The target is a family I36 peptidase inhibitor from Saccharothrix.

Target sequence: MSATKIRHAAALVTAIAGLVLTPTGDASATQVVCGYHHVNPDQNEGAIAVYTHCADSFILIHIDNSNGHAYHRCVSPWSSVPFFRGDGVTNAYYVPITPETMVINGKRMCRLGQPPARVAATAL

Starting binder sequence: RPRFTFADYEDLLQSVEQAYRTGEIDRATFAEALAALIQNAQGQLSFRRYREFLQRVREVYRDFLLAN

Modelled complex:
Amino acid sequence: MSATKIRHAAALVTAIAGLVLTPTGDASATQVVCGYHHVNPDQNEGAIAVYTHCADSFILIHIDNSNGHAYHRCVSPWSSVPFFRGDGVTNAYYVPITPETMVINGKRMCRLGQPPARVAATAL
Amino acid sequence: RPRFTFADYEDLLQSVEQAYRTGEIDRATFAEALAALIQNAQGQLSFRRYREFLQRVREVYRDFLLAN
Repeated sequence: MSATKIRHAAALVTAIAGLVLTPTGDASATQVVCGYHHVNPDQNEGAIAVYTHCADSFILIHIDNSNGHAYHRCVSPWSSVPFFRGDGVTNAYYVPITPETMVINGKRMCRLGQPPARVAATAL
Repeated sequence: RPRFTFADYEDLLQSVEQAYRTGEIDRATFAEALAALIQNAQGQLSFRRYREFLQRVREVYRDFLLAN
């Protein structure tokens, strides 16, 4: 009864090389800080900030960049998204929009494609 | 349960590879699935395990390119 159903084609090829490398999946070894917070890159494999999601839901976060762009990213339950100095990320926060997810071999996970973000947060 | 282990990610990778080999998914879906696994693994695995997982993804992708 396993449906290895992976639906949806699409996705442009830009993310793999630029995003990869230095995650720090052990950030949850101590007292958990939820939401966007700065971290010591020496102890976090070069990451200068993370967004930690502290619940069983899939959520969408809004990510601001110092270059004036913004984008959305889906975050899985109990996951930490690292941000590195070269990424230009200045803030990240929850938005009440249902993220796009997919199912691979019965396991739900975030899709790369998400609804576009607006640059409204920078006007404040 | 909401957080997947390294073994879970290895099983998912194998399932995606198998689905492509059998024609269940096309090339674009295969590429999207690999990218999704990489993104989701980054948030859930330790740094050491994530690097190991990326190495396995690289091997699968290299085999895909050679088989094309």

All structures here are computed, and each verdict on binding is a prediction drawn from a modelled interface, not a measurement.

The first mutant, I38V/L45I, is predicted to destabilize the complex relative to the starting binder. Binder Ile38 lies in helix 2 and Leu45 in the following loop, and neither position touches the target consistently before or after mutation. The binder shifts and its Gln44 loses a hydrogen bond to the backbone of target Pro77, so the effect is probably indirect.

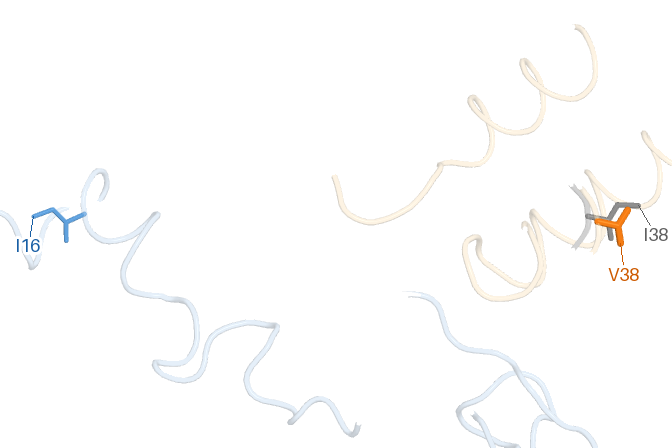
I38V near target Ile16, with the old side chain in gray, the new one in orange and the target's residues in blue. Here and below, any dashes link polar atoms that lie close in one sampled model; the description keeps to bonds found in a majority of the models.

A35L/G43N, in helix 2, is predicted to destabilize the complex strongly. Binder Leu35 rests against target Leu112, as alanine did. Binder Asn43 hydrogen-bonds to target Arg73 and contacts Val81, but gives up the backbone-to-backbone hydrogen bond that glycine made with target Ser80. Binder Leu37 also leaves target Ile104, and the new contacts apparently fail to compensate.

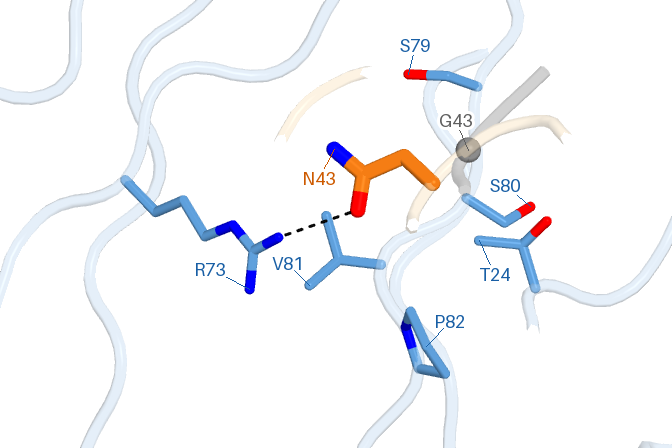
G43N with target Arg73, Ser80 and Val81.

A large destabilization is also predicted for A36D/L45M. Binder Ala36, in helix 2, only grazes the target, whereas aspartate presses against target Cys110, Arg111 and Leu112 and hydrogen-bonds to the Leu112 backbone. Binder Met45 makes no lasting contact. Meanwhile, binder Leu12, Leu37 and Gly43 part from target Met109, Ile104 and Ser80, respectively, suggesting that a local gain comes at the expense of the wider fit.

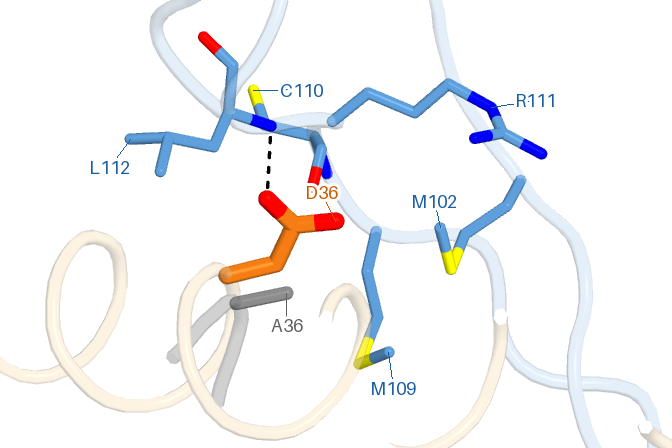
A36D beside target Cys110, Arg111 and Leu112.

In helix 1, D8A/V16L is predicted to destabilize the complex markedly. Binder Asp8 lay against target Lys107 and binder Val16 against target Ile104, and neither replacement keeps its contact. Removing a negative charge beside a lysine and disturbing a hydrophobic patch could both contribute.

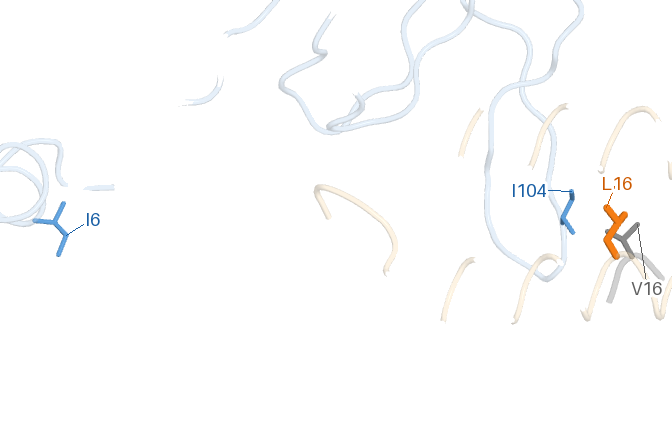
V16L with target Ile6 and Ile104.

For L12A/Q44I, the prediction is a severely destabilized complex. Binder Leu12, in helix 1, spanned target Ile104, Lys107 and Met109, while binder Gln44, in helix 2, hydrogen-bonded to target Ser79 and the Pro77 backbone. Alanine offers less hydrophobic surface and the isoleucine side chain cannot hydrogen-bond, but the mutant cannot be placed reliably on the target, so its contacts are unknown.

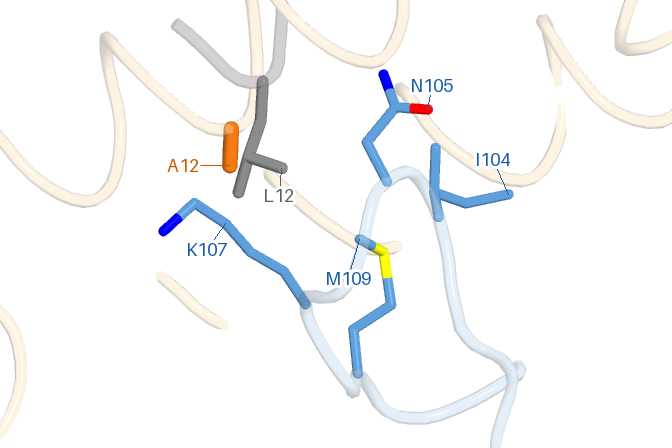
L12A with target Ile104, Lys107 and Met109.

E24S/F47L leaves predicted stability essentially unchanged. Binder position 24, in a loop, has no stable target contact with either residue. In helix 3, binder Leu47 preserves phenylalanine's contact with target Glu45, adds a backbone hydrogen bond to it and reaches target Phe84. These additions bring no clear benefit, and the starting binder remains the best design so far.

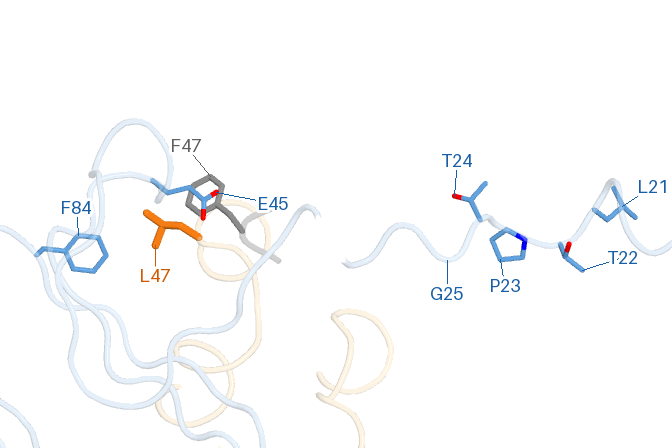
F47L near target Glu45 and Phe84.

V16A/Q39N is likewise predicted to be neutral. Binder Ala16 loses target Ile104, and binder Asp8 slips away from target Lys107. In helix 2, binder Asn39 stays against target Leu112 and hydrogen-bonds to Arg73, which glutamine simply leaned on. Binder Ala33 and Ala36 also settle onto target Ile104 and Met102, so gains may balance losses.

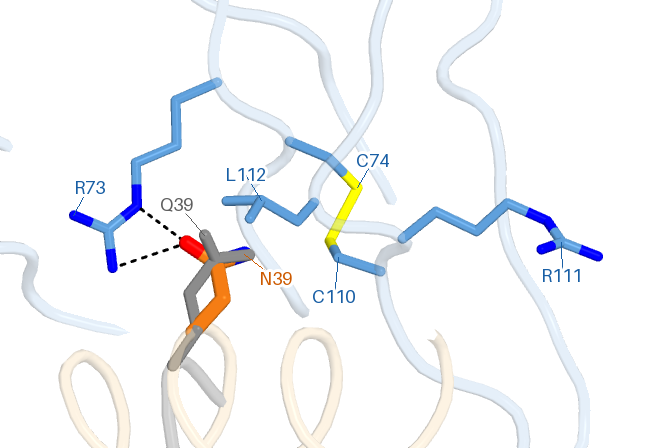
Q39N with target Arg73 and Leu112.

The single mutation Y50E is predicted to destabilize the complex greatly. Binder Tyr50, in helix 3, has no persistent target contact, but glutamate brings a negative charge close to target Glu45. Repulsion is a plausible cause, possibly compounded by removing an aromatic ring from the binder's own fold. Binder Asp8 and Leu37 also lose target Lys107 and Ile104.

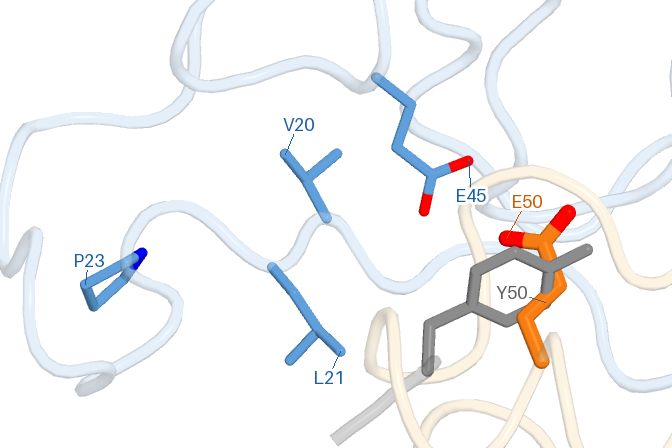
Y50E with target Glu45 and Pro23.

With L37F/F47M, the modelled complex is about as stable as before. Binder Phe37, in helix 2, covers target Ile104 and Met109 as leucine did, and binder Met47 keeps target Glu45 while adding Phe84. Both positions seem to tolerate another hydrophobic side chain, although neither mutation is kept.

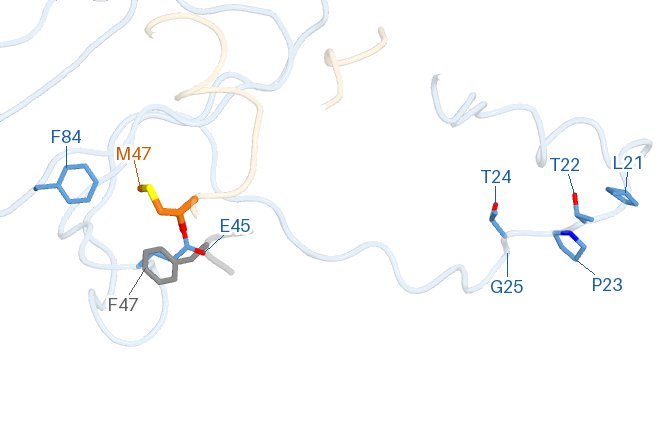
F47M beside target Glu45 and Phe84.

G43S is predicted to stabilize the complex, and this mutant becomes the best design so far. Binder Ser43 retains glycine's backbone hydrogen bond with target Ser80, which was lost in the asparagine mutant. Binder Gln44 releases the backbone of target Pro77, so that bond appears dispensable. No new contact explains the gain; serine may steady helix 2 while remaining small enough for the backbones to meet.

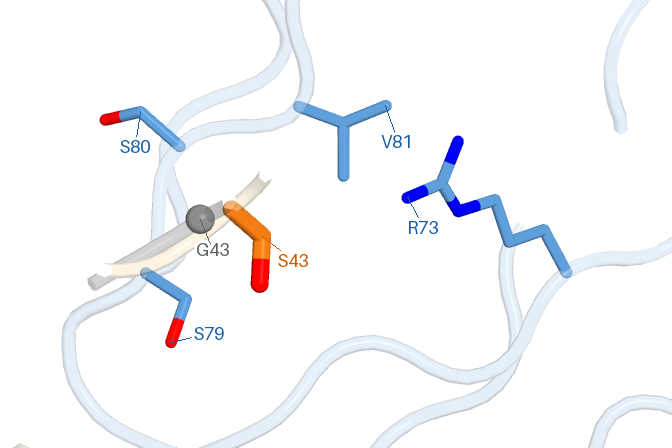
G43S alongside target Ser79, Ser80 and Val81.

Added to G43S, R3F/E32Q is predicted to destabilize the complex. In the binder's N-terminal loop, Phe3 exchanges arginine's glancing contact with target Trp78 for packing against Phe58. In helix 2, binder Gln32 cannot form the salt bridge that glutamate made with target Arg111 and merely brushes Leu112. The missing charge pair is a likely cost, though its effect is not isolated.

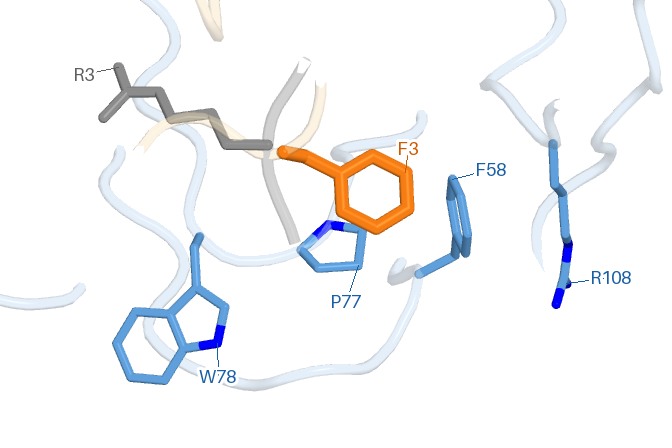
R3F with target Phe58 and Trp78.

Q42M brings a large predicted destabilization. Binder Gln42, in helix 2, rests on target Pro82, and methionine keeps this contact while extending to target Phe84. The contacts do not account for the result, but extra hydrophobic packing here is evidently no guarantee of improvement.

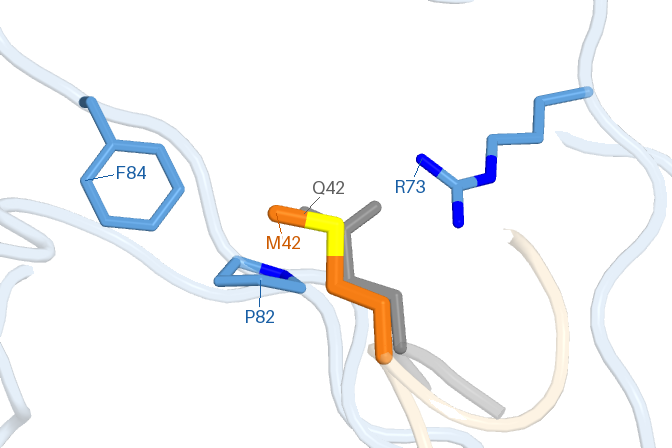
Q42M near target Pro82 and Phe84.

F47A makes no appreciable difference to predicted stability and is not retained. Binder Ala47 still touches target Glu45. Together with the leucine and methionine mutants, this suggests that the aromatic ring contributes little.

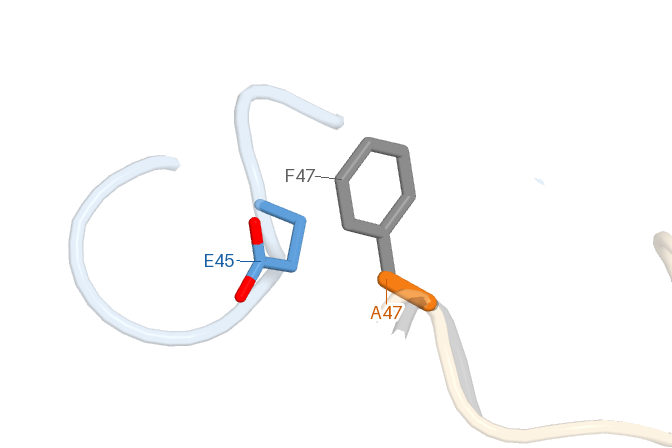
F47A beside target Glu45.

F4Q/E32Q is predicted to destabilize the complex substantially. Binder Phe4, in the N-terminal loop, lay along target Lys107, whereas glutamine only skims Lys107 and Arg108. Binder Gln32 again forfeits the salt bridge to target Arg111. Both mutants carrying E32Q fare poorly, which is consistent with a useful charge pair, and losing the ring against lysine's aliphatic stem may add to the cost.

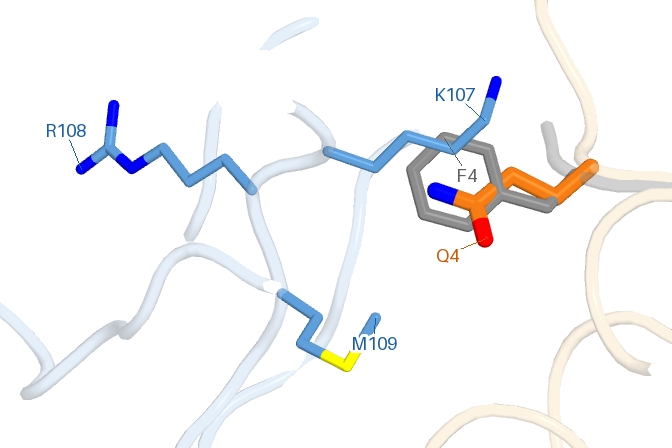
F4Q with target Lys107, Arg108 and Met109, the old binder overlaid on the new pose.

The helix 2 mutant A33Y/N40Y is predicted to destabilize the complex. Binder Asn40 hydrogen-bonded to target Ser76 and the Cys110 backbone while nestling against Met109, and binder Ala33 lightly touched target Ile104. The mutant docks differently, with its Tyr33 on the target's Leu12 and Ile16, and its Tyr40 on target Leu19, Val20 and Thr24. The original site may be unable to accommodate one or both rings.

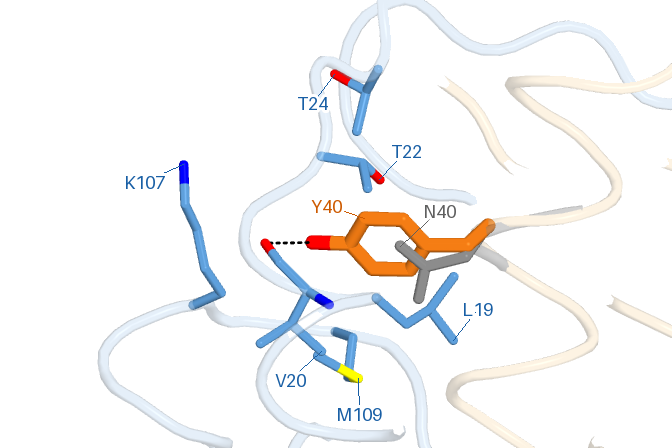
N40Y with target Leu19, Val20, Thr24 and Met109, the old binder overlaid on the new pose.

Little change is predicted for Y9F, which is not carried forward. Neither residue at this helix 1 position engages the target consistently. Elsewhere, binder Phe4 gains target Met109, binder Gln44 switches its hydrogen bond from target Ser79 to Ser76, and binder Leu37 leaves target Ile104. That last loss, shared by several destabilizing mutants, therefore need not be harmful.

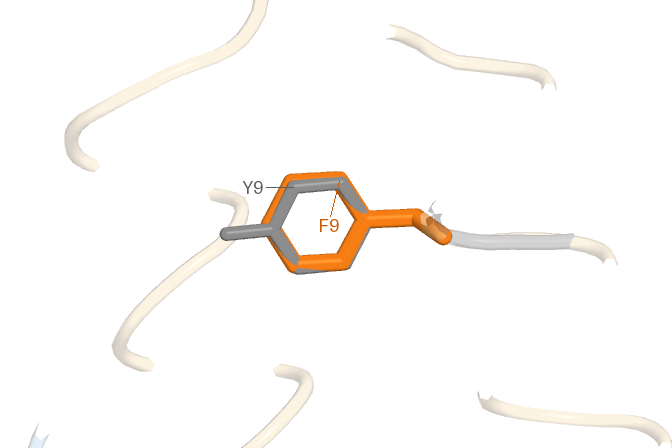
Y9F, with the old binder overlaid on the new pose and no target residue near enough to draw.

D8S/Q44M is predicted to destabilize the complex sharply. Binder Ser8 loses aspartate's contact with target Lys107, and binder Met44 trades the hydrogen bond to target Ser79 for packing along Ser79, Ser80 and Val81. Binder Leu12 and Leu37 both leave target Ile104. The serine-lined strand may prefer a polar partner, although either mutation could be responsible.

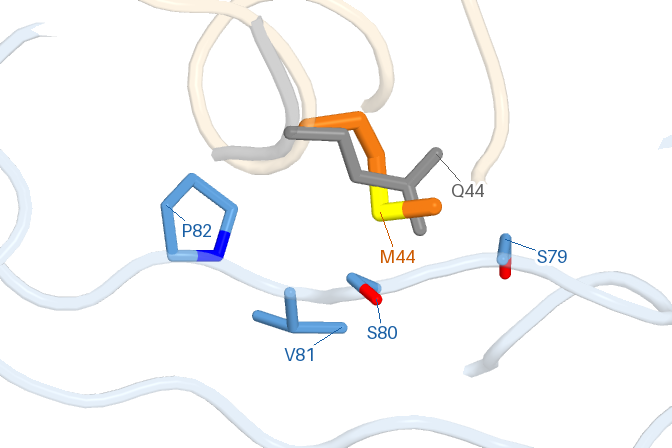
Q44M with target Ser79, Ser80 and Val81, the old binder overlaid on the new pose.

R27P/A35G is predicted to stabilize the complex and joins G43S in the best design so far. Both positions belong to binder helix 2. Position 27 has no regular target contact before or after, and glycine at 35 grazes target Leu112 much as alanine did. The binder shifts, bringing its Arg3 against target Trp78. The mutations may alter how the helix sits, but their own contacts offer no explanation, and neither can be credited alone.

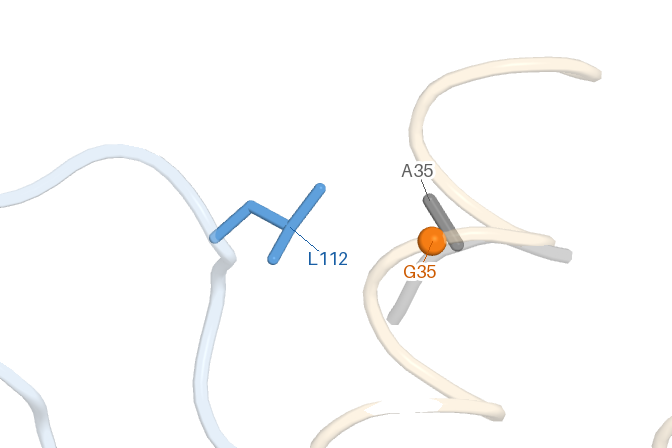
A35G next to target Leu112.

On this background, R1Q/D8E is predicted to stabilize the complex and is retained. Binder Arg1 scarcely reached target Trp78, whereas Gln1 hydrogen-bonds through its backbone to target Asp56 and also bonds to the backbone of target Arg108. Binder Glu8 keeps aspartate's packing against target Lys107 and adds a salt bridge, plausibly because the longer side chain brings its charge within reach. Either mutation, or both, may supply the gain.

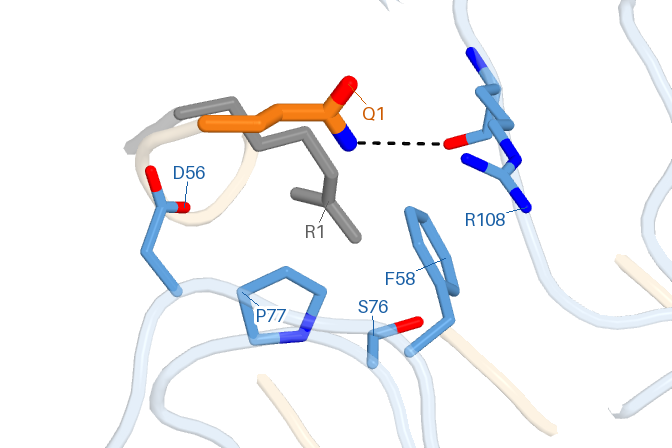
R1Q with target Asp56 and Arg108.

The best design overall is R1Q/D8E/R27P/A35G/G43S, which has a confidently modelled interface and is predicted to form a far more stable complex than the starting binder.

Final binder sequence: QPRFTFAEYEDLLQSVEQAYRTGEIDPATFAEALGALIQNAQSQLSFRRYREFLQRVREVYRDFLLAN

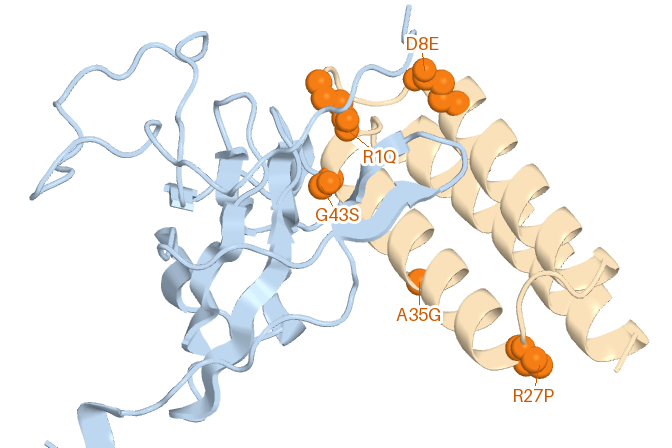
The final complex, with the target in pale blue, the binder in pale orange and side chains that differ from the start as orange spheres.

The predictions favor a binder that covers target Ile104, Met109 and the stem of Lys107 with hydrophobic side chains, here Phe4, Leu12, Val16 and Leu37. Around this patch they favor acidic residues, with binder Glu8 and Glu32 pairing with target Lys107 and Arg111. Helix 2 appears best served by polar residues: binder Asn40 for target Ser76 and Cys110, Gln44 for target Ser79, Gln42 over target Pro82, and a small Ser43 whose backbone meets target Ser80. Binder Gln1, Pro27 and Gly35 are supported only as members of paired mutations, while position 47 accepts nonpolar side chains of varied size.

The predictions argue most directly against glutamate at binder position 50, near target Glu45, and methionine at 42. Paired mutations also caution against removing the charge at 8 or 32, stripping hydrophobic surface from 4 or 12, making 44 nonpolar, or introducing larger side chains at 36, 40 or 43. On this target, a new contact seems to be worth little if it displaces the binder from those it already makes.